# Substitutions in a minibinder against sirohydrochlorin chelatase

The target was sirohydrochlorin chelatase from Alcaligenaceae, possibly a single domain of it.

Target sequence: MMHHKTGILLLAHGSRDEQWRQPFLEIQNEVSHLHGGPVSLSFLEHMKPAFADCVIELAKRGVTTIRVVPLFLATGGHIRSCVPQLVSQAQIAHPELSFQTLPPLGESRALISAFAHFAISATVNAENPPSPIHEQND

Starting minibinder: SEEEEEELSEALKSFLTSMISILKSFLKESTDEEEQAEIQAAIIALLVALALLKKGFNPEEVFNRFFSV

Co-folded model of the target and the binder:
Amino acid sequence: MMHHKTGILLLAHGSRDEQWRQPFLEIQNEVSHLHGGPVSLSFLEHMKPAFADCVIELAKRGVTTIRVVPLFLATGGHIRSCVPQLVSQAQIAHPELSFQTLPPLGESRALISAFAHFAISATVNAENPPSPIHEQND
Amino acid sequence: SEEEEEELSEALKSFLTSMISILKSFLKESTDEEEQAEIQAAIIALLVALALLKKGFNPEEVFNRFFSV
Repeated sequence: MMHHKTGILLLAHGSRDEQWRQPFLEIQNEVSHLHGGPVSLSFLEHMKPAFADCVIELAKRGVTTIRVVPLFLATGGHIRSCVPQLVSQAQIAHPELSFQTLPPLGESRALISAFAHFAISATVNAENPPSPIHEQND
Repeated sequence: SEEEEEELSEALKSFLTSMISILKSFLKESTDEEEQAEIQAAIIALLVALALLKKGFNPEEVFNRFFSV
């Protein structure tokens, strides 16, 4: 219940199957409880609401800063340019808002490090199971 | 085939479960707010992907929507 002026905008890919929405709605609810402020869920395609609709909704709720959280790891093709373009268009339409866009998850150092740890563990386990690699300093 | 889909789904679930565990460990040790936000976002994305697999969504669709789109 910290900052009512900061809204979180979860940005995901959609699907033609409406049941796809349900796990995202569940995570949205959990993020809302932890954040204590507005959280909106947007889809890039196939499903509503779109990014622009979510920005309007958050602004109407009195948000002055929007944190954009892409819920996908890869940034290939047209998707790499899509998120910055959406944010740029929203900034033009809402000059009074501040946007904080998290980097694409595939460029996250934490995620890259986690992939490396997993890859080493999976390689060792596949060749010489079961040899746990989980010991870190404890 | 259904057998290949089930094998891929189980492999992805195992992969995602391991990744989430590793990321939670990183989060526990992190003291930087920007880093914490990035770790949390990664955990959220992987948790949703895992939930979709558990609901029986096609593992290739889940992979494409989170990893290669």

All structures and outcomes were computed rather than measured, so every verdict on binding is a prediction.

## Trial 1: F67K

F67K ranked far worse than the starting design, which remained the running best. In binder helix 3, F67 had rested against target L73. The lysine variant could not be placed reliably on the target, which suggested that a charged side chain was a poor partner for that leucine.

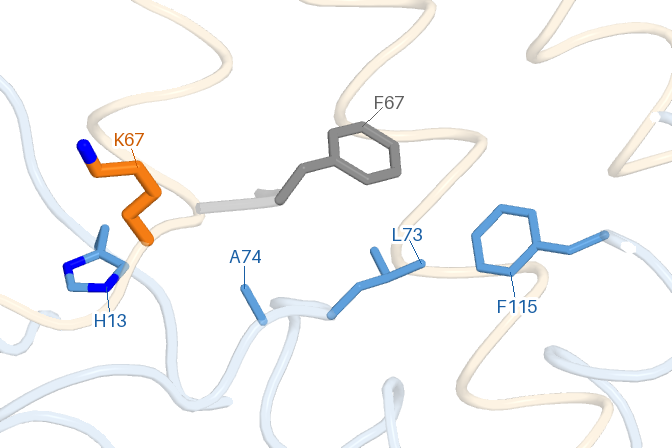
F67K laid onto the earlier pose, with the old side chain gray, the new one orange and target H13, L73, A74 and F115 blue. Dashes in these pictures mark polar contacts in a single prediction; the text counts only contacts that most of the models share.

## Trial 2: A51L

A51L was predicted to be harmless but no help, and was not kept. The alanine in binder helix 2 had touched target P23, and leucine also reached I27. The extra hydrophobic contact brought no evident benefit.

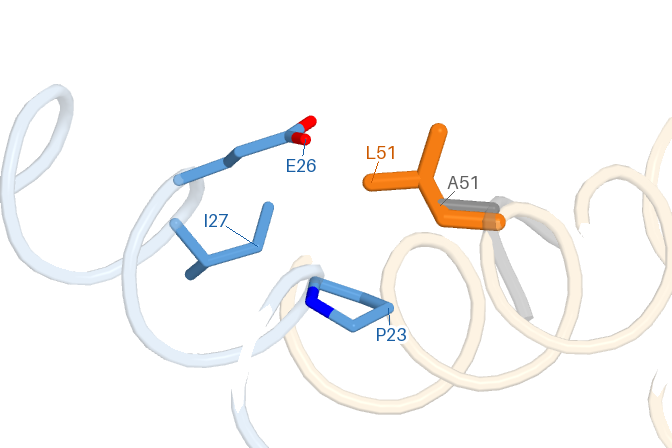
A51L beside target P23, E26 and I27.

## Trial 3: A37F

A37F outperformed the running best in silico by a wide margin and replaced it. In binder helix 2, alanine had only grazed target R67 and L102, whereas the ring lay against both and against target V69. Binder E34 also gained a salt bridge to target R67, although binder E38 lost target P103 and binder I44 lost target L71. Covering an underused, partly hydrophobic patch probably explained the gain.

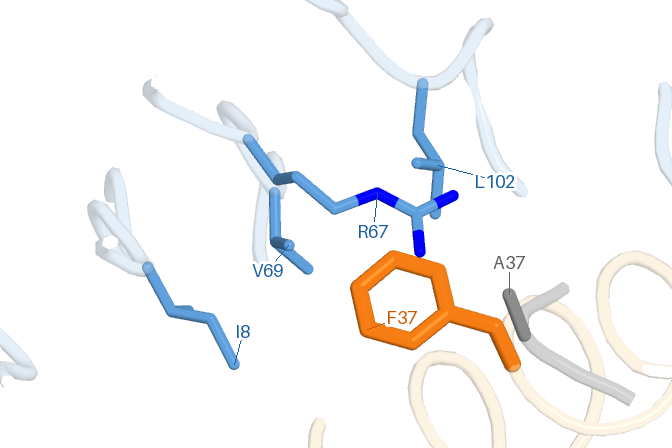
A37F with target I8, R67, V69 and L102.

## Trial 4: F66R

F66R gave a far poorer predicted binder and was discarded. In binder helix 3, F66 had nestled against target F24 and L71 and formed a backbone-to-backbone hydrogen bond with target L73. Arginine held no lasting contact, and packing shifted along helices 1 and 2. The ring had probably served as an anchor that also positioned the backbone.

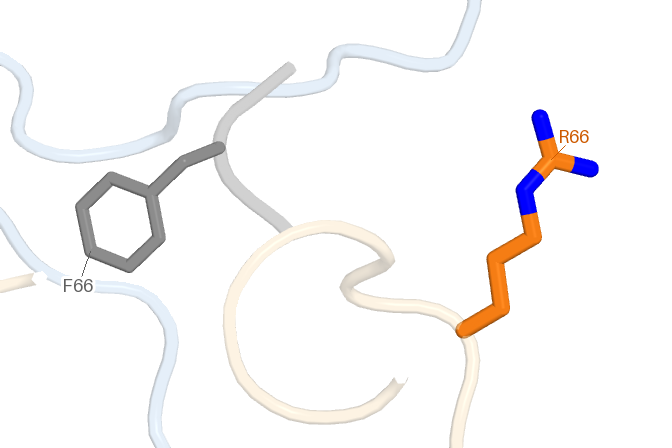
F66R with the old binder laid onto the new pose and no target residue near enough to draw.

## Trial 5: V48W

With V48W the design ranked far worse, so valine stayed. From binder helix 2, V48 had met target F24 and I27. Tryptophan added target A12, P23, L41, F43 and L71, but binder I44 lost target I27, and binder L52 and F66 both lost target F24. The bulky ring apparently made its contacts by displacing its neighbours.

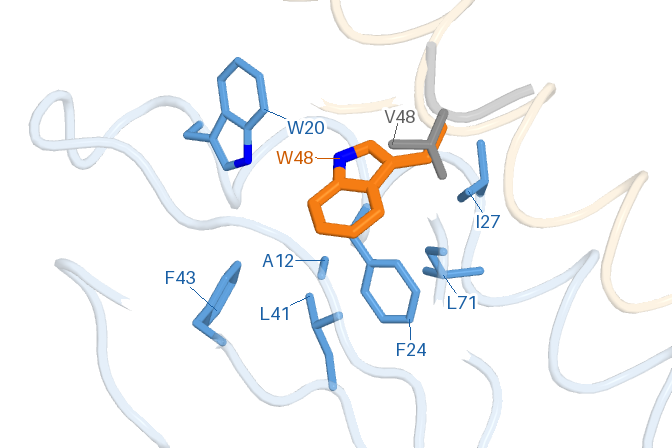
V48W among target A12, W20, F24, I27, L41, F43 and L71.

## Trial 6: R65K

R65K was predicted to be helpful and joined A37F in the running best. Like arginine, the lysine in binder helix 3 leaned on target H13 and W20. It also hydrogen-bonded to the backbone of target G14 and formed a salt bridge with target E45. The charge was unchanged, so the compact amine may simply have fitted this polar site better.

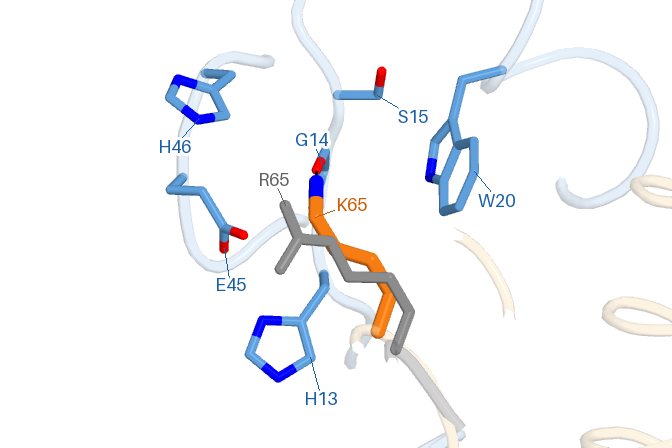
R65K with target H13, G14, S15, W20, E45 and H46.

## Trial 7: A42L + A51L + L52H

A42L + A51L + L52H produced a better predicted binder, and all three helix 2 substitutions were carried forward. Binder A42 had scarcely reached target L105, while leucine settled against target L105, A110 and L111. Binder L51 again added target I27. Histidine kept the contacts of binder L52 with target W20, P23 and F24 and added a hydrogen bond to the W20 backbone.

Elsewhere, binder K55 gained a salt bridge to target E26, while that between binder E34 and target R67 disappeared. Fuller packing and the new hydrogen bond were both plausible contributors, but no single substitution could be credited.

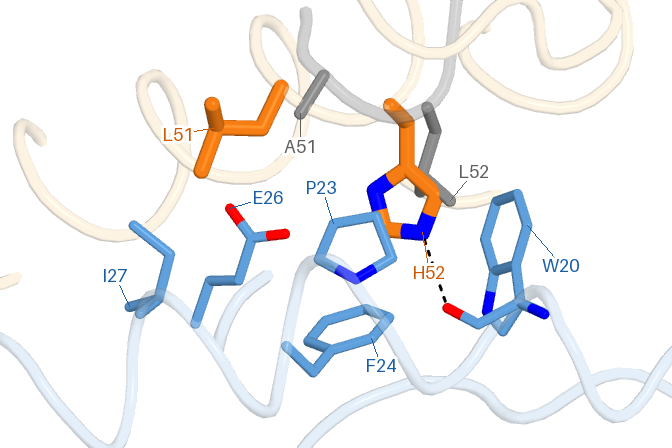
L52H and A51L near target W20, P23, F24, E26 and I27.

## Trial 8: F57L

F57L ranked level with the running best and was not adopted. In the binder loop between helices 2 and 3, both side chains touched target Q19, W20 and P23, so an aromatic ring seemed unnecessary there.

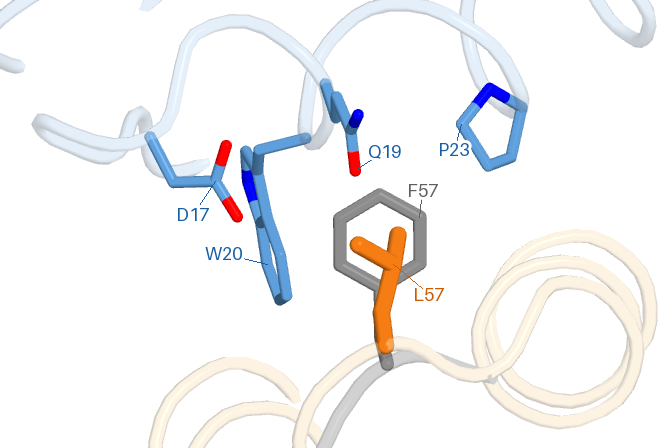
F57L beside target D17, Q19, W20 and P23.

## Trial 9: V48F + V62F + F66I

V48F + V62F + F66I underperformed severely in silico and was dropped. Binder V48 had contacted target P23, F24 and I27, binder V62 target W20, and binder F66 target W20, F24 and L71. No trustworthy bound arrangement emerged for the variant. Crowding at 48 and loss of the ring at 66 would fit earlier trials, but the effects could not be separated.

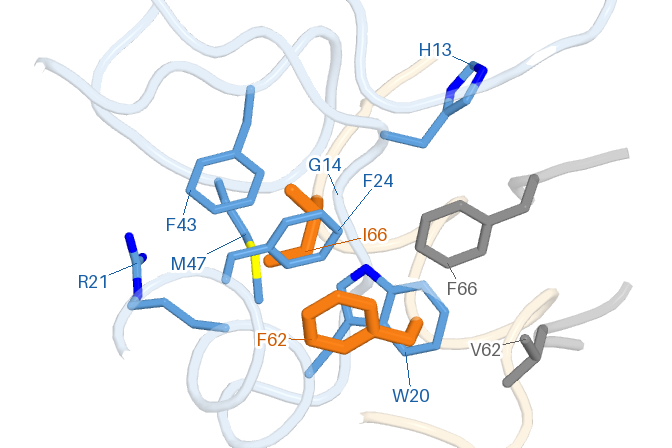
F66I and V62F laid onto the earlier pose, with target residues including H13, W20, F24 and F43.

## Trial 10: L47K

L47K made no real difference to the ranking and was left out. In binder helix 2, leucine had only brushed target I27, while lysine formed a salt bridge with target E30. Such pairs often gain little when water competes for both charges, as it may have here.

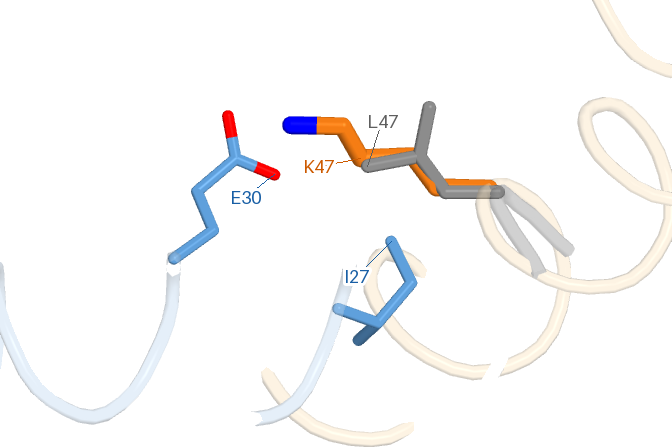
L47K with target I27 and E30.

## Trial 11: F15M + F26V + L42Y

F15M + F26V + L42Y was predicted to be harmful, and the running best stood. In binder helix 1, F15 had lain against target F115 and F118, but methionine found no stable partner. Binder F26 had covered target S113, A114 and H117, of which valine retained only A114.

At binder position 42, tyrosine kept target L105 but traded A110 and L111 for P103, P104 and S108, hydrogen-bonding to the P103 backbone. Thinner hydrophobic packing probably outweighed that bond, though no substitution was tested alone.

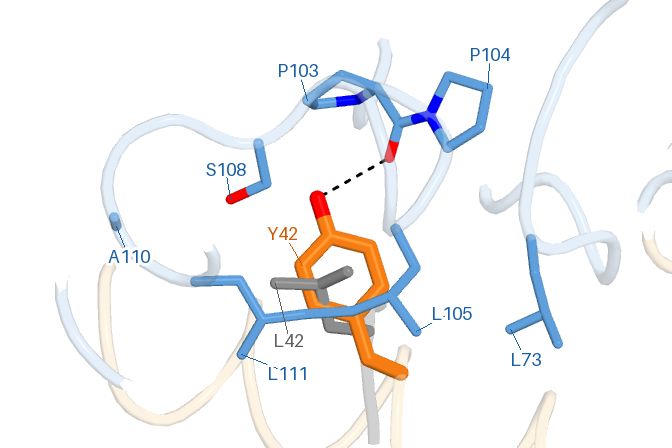
L42Y with target residues including P103, L105, S108, A110 and L111.

## Trial 12: M19A + F67E + S68Y

M19A + F67E + S68Y ranked far worse and was rejected. In binder helix 1, M19 had fitted against target A114, F115 and F118, whereas alanine only skimmed the first two. Glutamate at binder position 67 barely reached target L73, the ring's former partner. Binder S68 had grazed target A74, and tyrosine instead met target H13 and I79. Losing two hydrophobic contributors was a likely cause, although their shares remained unknown.

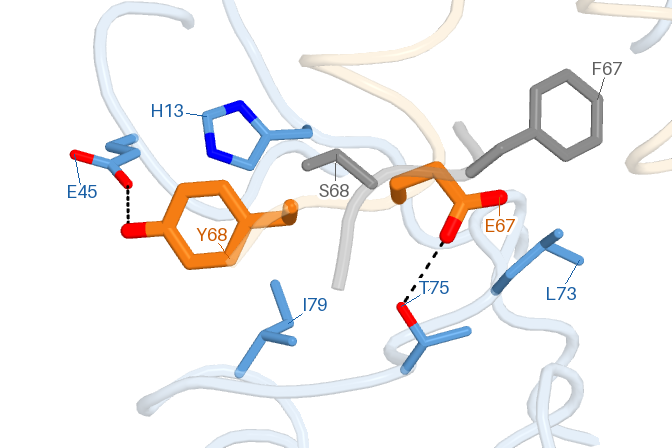
S68Y and F67E, with the old binder laid onto the new pose, near target H13, E45, L73, T75 and I79.

## Trial 13: V69Q

V69Q was predicted to be neutral and was not retained. The binder's last residue had hardly touched target A74, and glutamine made only glancing contact with it and with target H13, T75, G76 and I79. This tail position appeared to matter little.

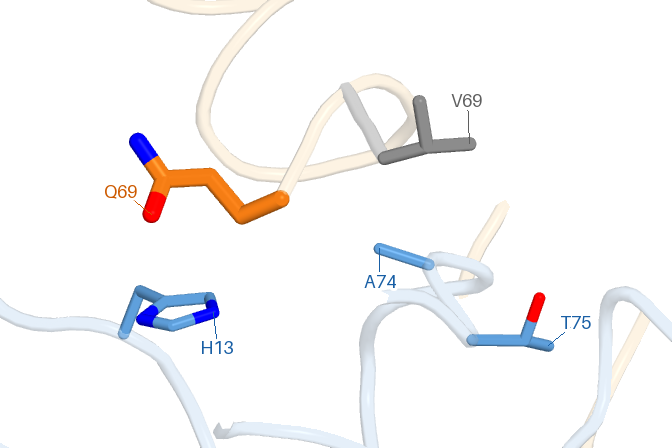
V69Q near target H13, A74 and T75.

## Trial 14: A45V

The ranking barely moved with A45V, so alanine stayed. In binder helix 2, it had touched target L71, and valine extended the contact to F72 and L73. The contacts did not explain why this brought no gain.

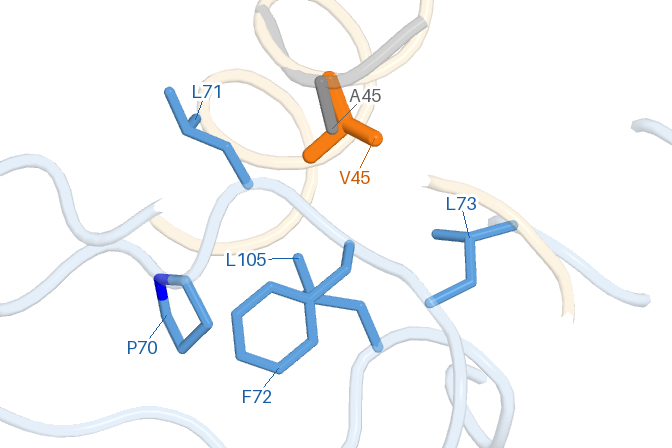
A45V with target P70, L71, F72, L73 and L105.

## Trial 15: I44L

I44L matched the running best in silico without replacing it. In binder helix 2, isoleucine had met target V31 and L71, while leucine kept only V31. The L71 contact seemed dispensable from this position.

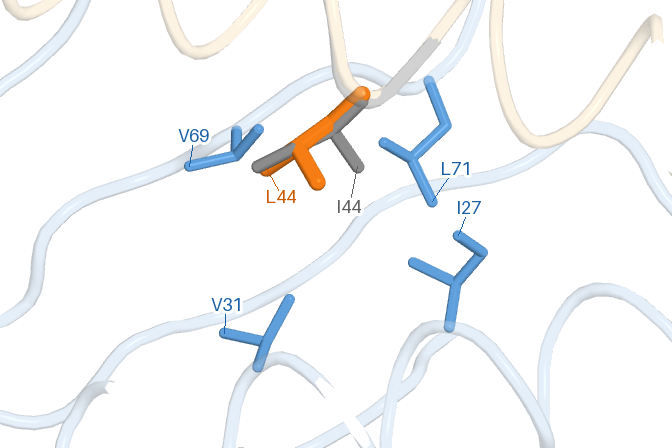
I44L beside target I27, V31, V69 and L71.

## Trial 16: E38V

E38V gave neither a better nor a poorer predicted binder and was set aside. In binder helix 2, glutamate had contacted target L102 and S108, hydrogen-bonding to the serine. Valine retained only L102, suggesting that the bond contributed little.

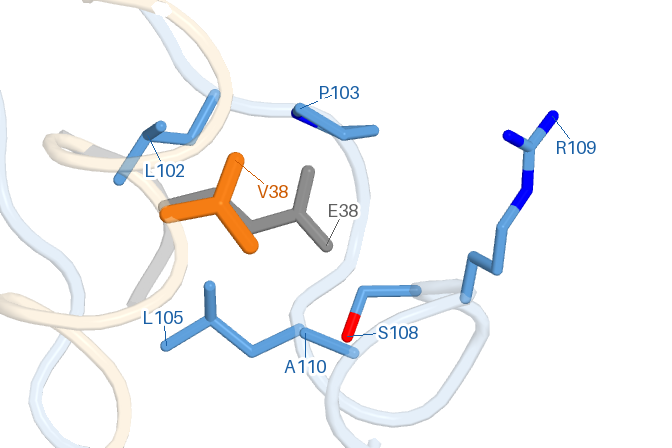
E38V with target residues including L102, S108, R109 and A110.

## Trial 17: E38Q

E38Q ranked about the same as the running best, which kept its glutamate. Glutamine preserved the contacts with target L102 and S108 but not the hydrogen bond. As with valine, the negative charge appeared optional.

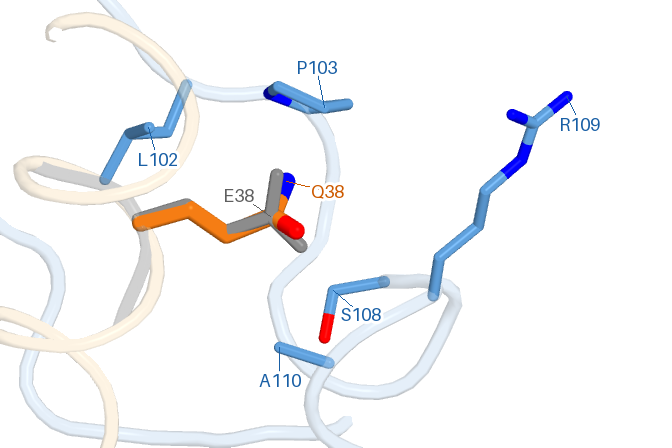
E38Q with target L102, P103, S108, R109 and A110.

## Trial 18: H52F

H52F underperformed the running best in silico, so histidine remained. Phenylalanine in binder helix 2 still met target W20, P23 and F24 but could not hydrogen-bond to the W20 backbone. Binder E61 also lost its hydrogen bond to target S15, and binder V62 its contact with target W20. The site seemed to favor a side chain able both to pack and to donate a hydrogen bond.

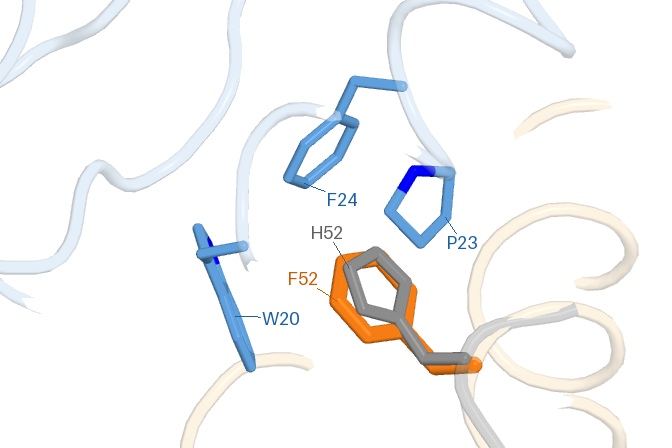
H52F against target W20, P23 and F24.

## The final design

The best design carried A37F + A42L + A51L + L52H + R65K. It ranked far better than the start, and its interface was predicted with confidence.

Final minibinder: SEEEEEELSEALKSFLTSMISILKSFLKESTDEEEQFEIQALIIALLVALLHLKKGFNPEEVFNKFFSV

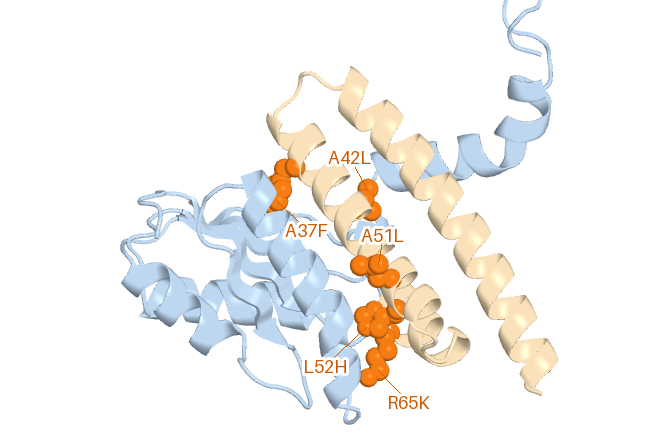
The final complex, with the target pale blue, the binder pale orange and side chains that differ from the start as orange spheres.

## What this target wants from a binder

The predictions favored a broad hydrophobic interface. Binder F66 lay against target W20, F24 and L71, and binder F67 against target L73. A large aromatic residue at binder position 37 covered target R67, V69 and L102, and gave the largest gain. Binder F15, M19 and F26 covered the target helix from S113 to F118, and binder L42 met target L105, A110 and L111, though these four were changed only in combinations.

Polar groups were favored where they reached the target backbone while also packing: binder H52 at target W20, and binder K65 at target G14. The salt bridge from K65 to target E45 did not persist in the final model. Binder positions 38, 44, 45, 47, 51, 57 and 69 tolerated the single substitutions tried without gaining from them.

The predictions argued against charge at binder positions 66 and 67, a bulky ring in place of V48, phenylalanine in place of H52 and, less certainly, smaller side chains on helix 1. Extra contacts were not enough in themselves, particularly when they displaced existing ones.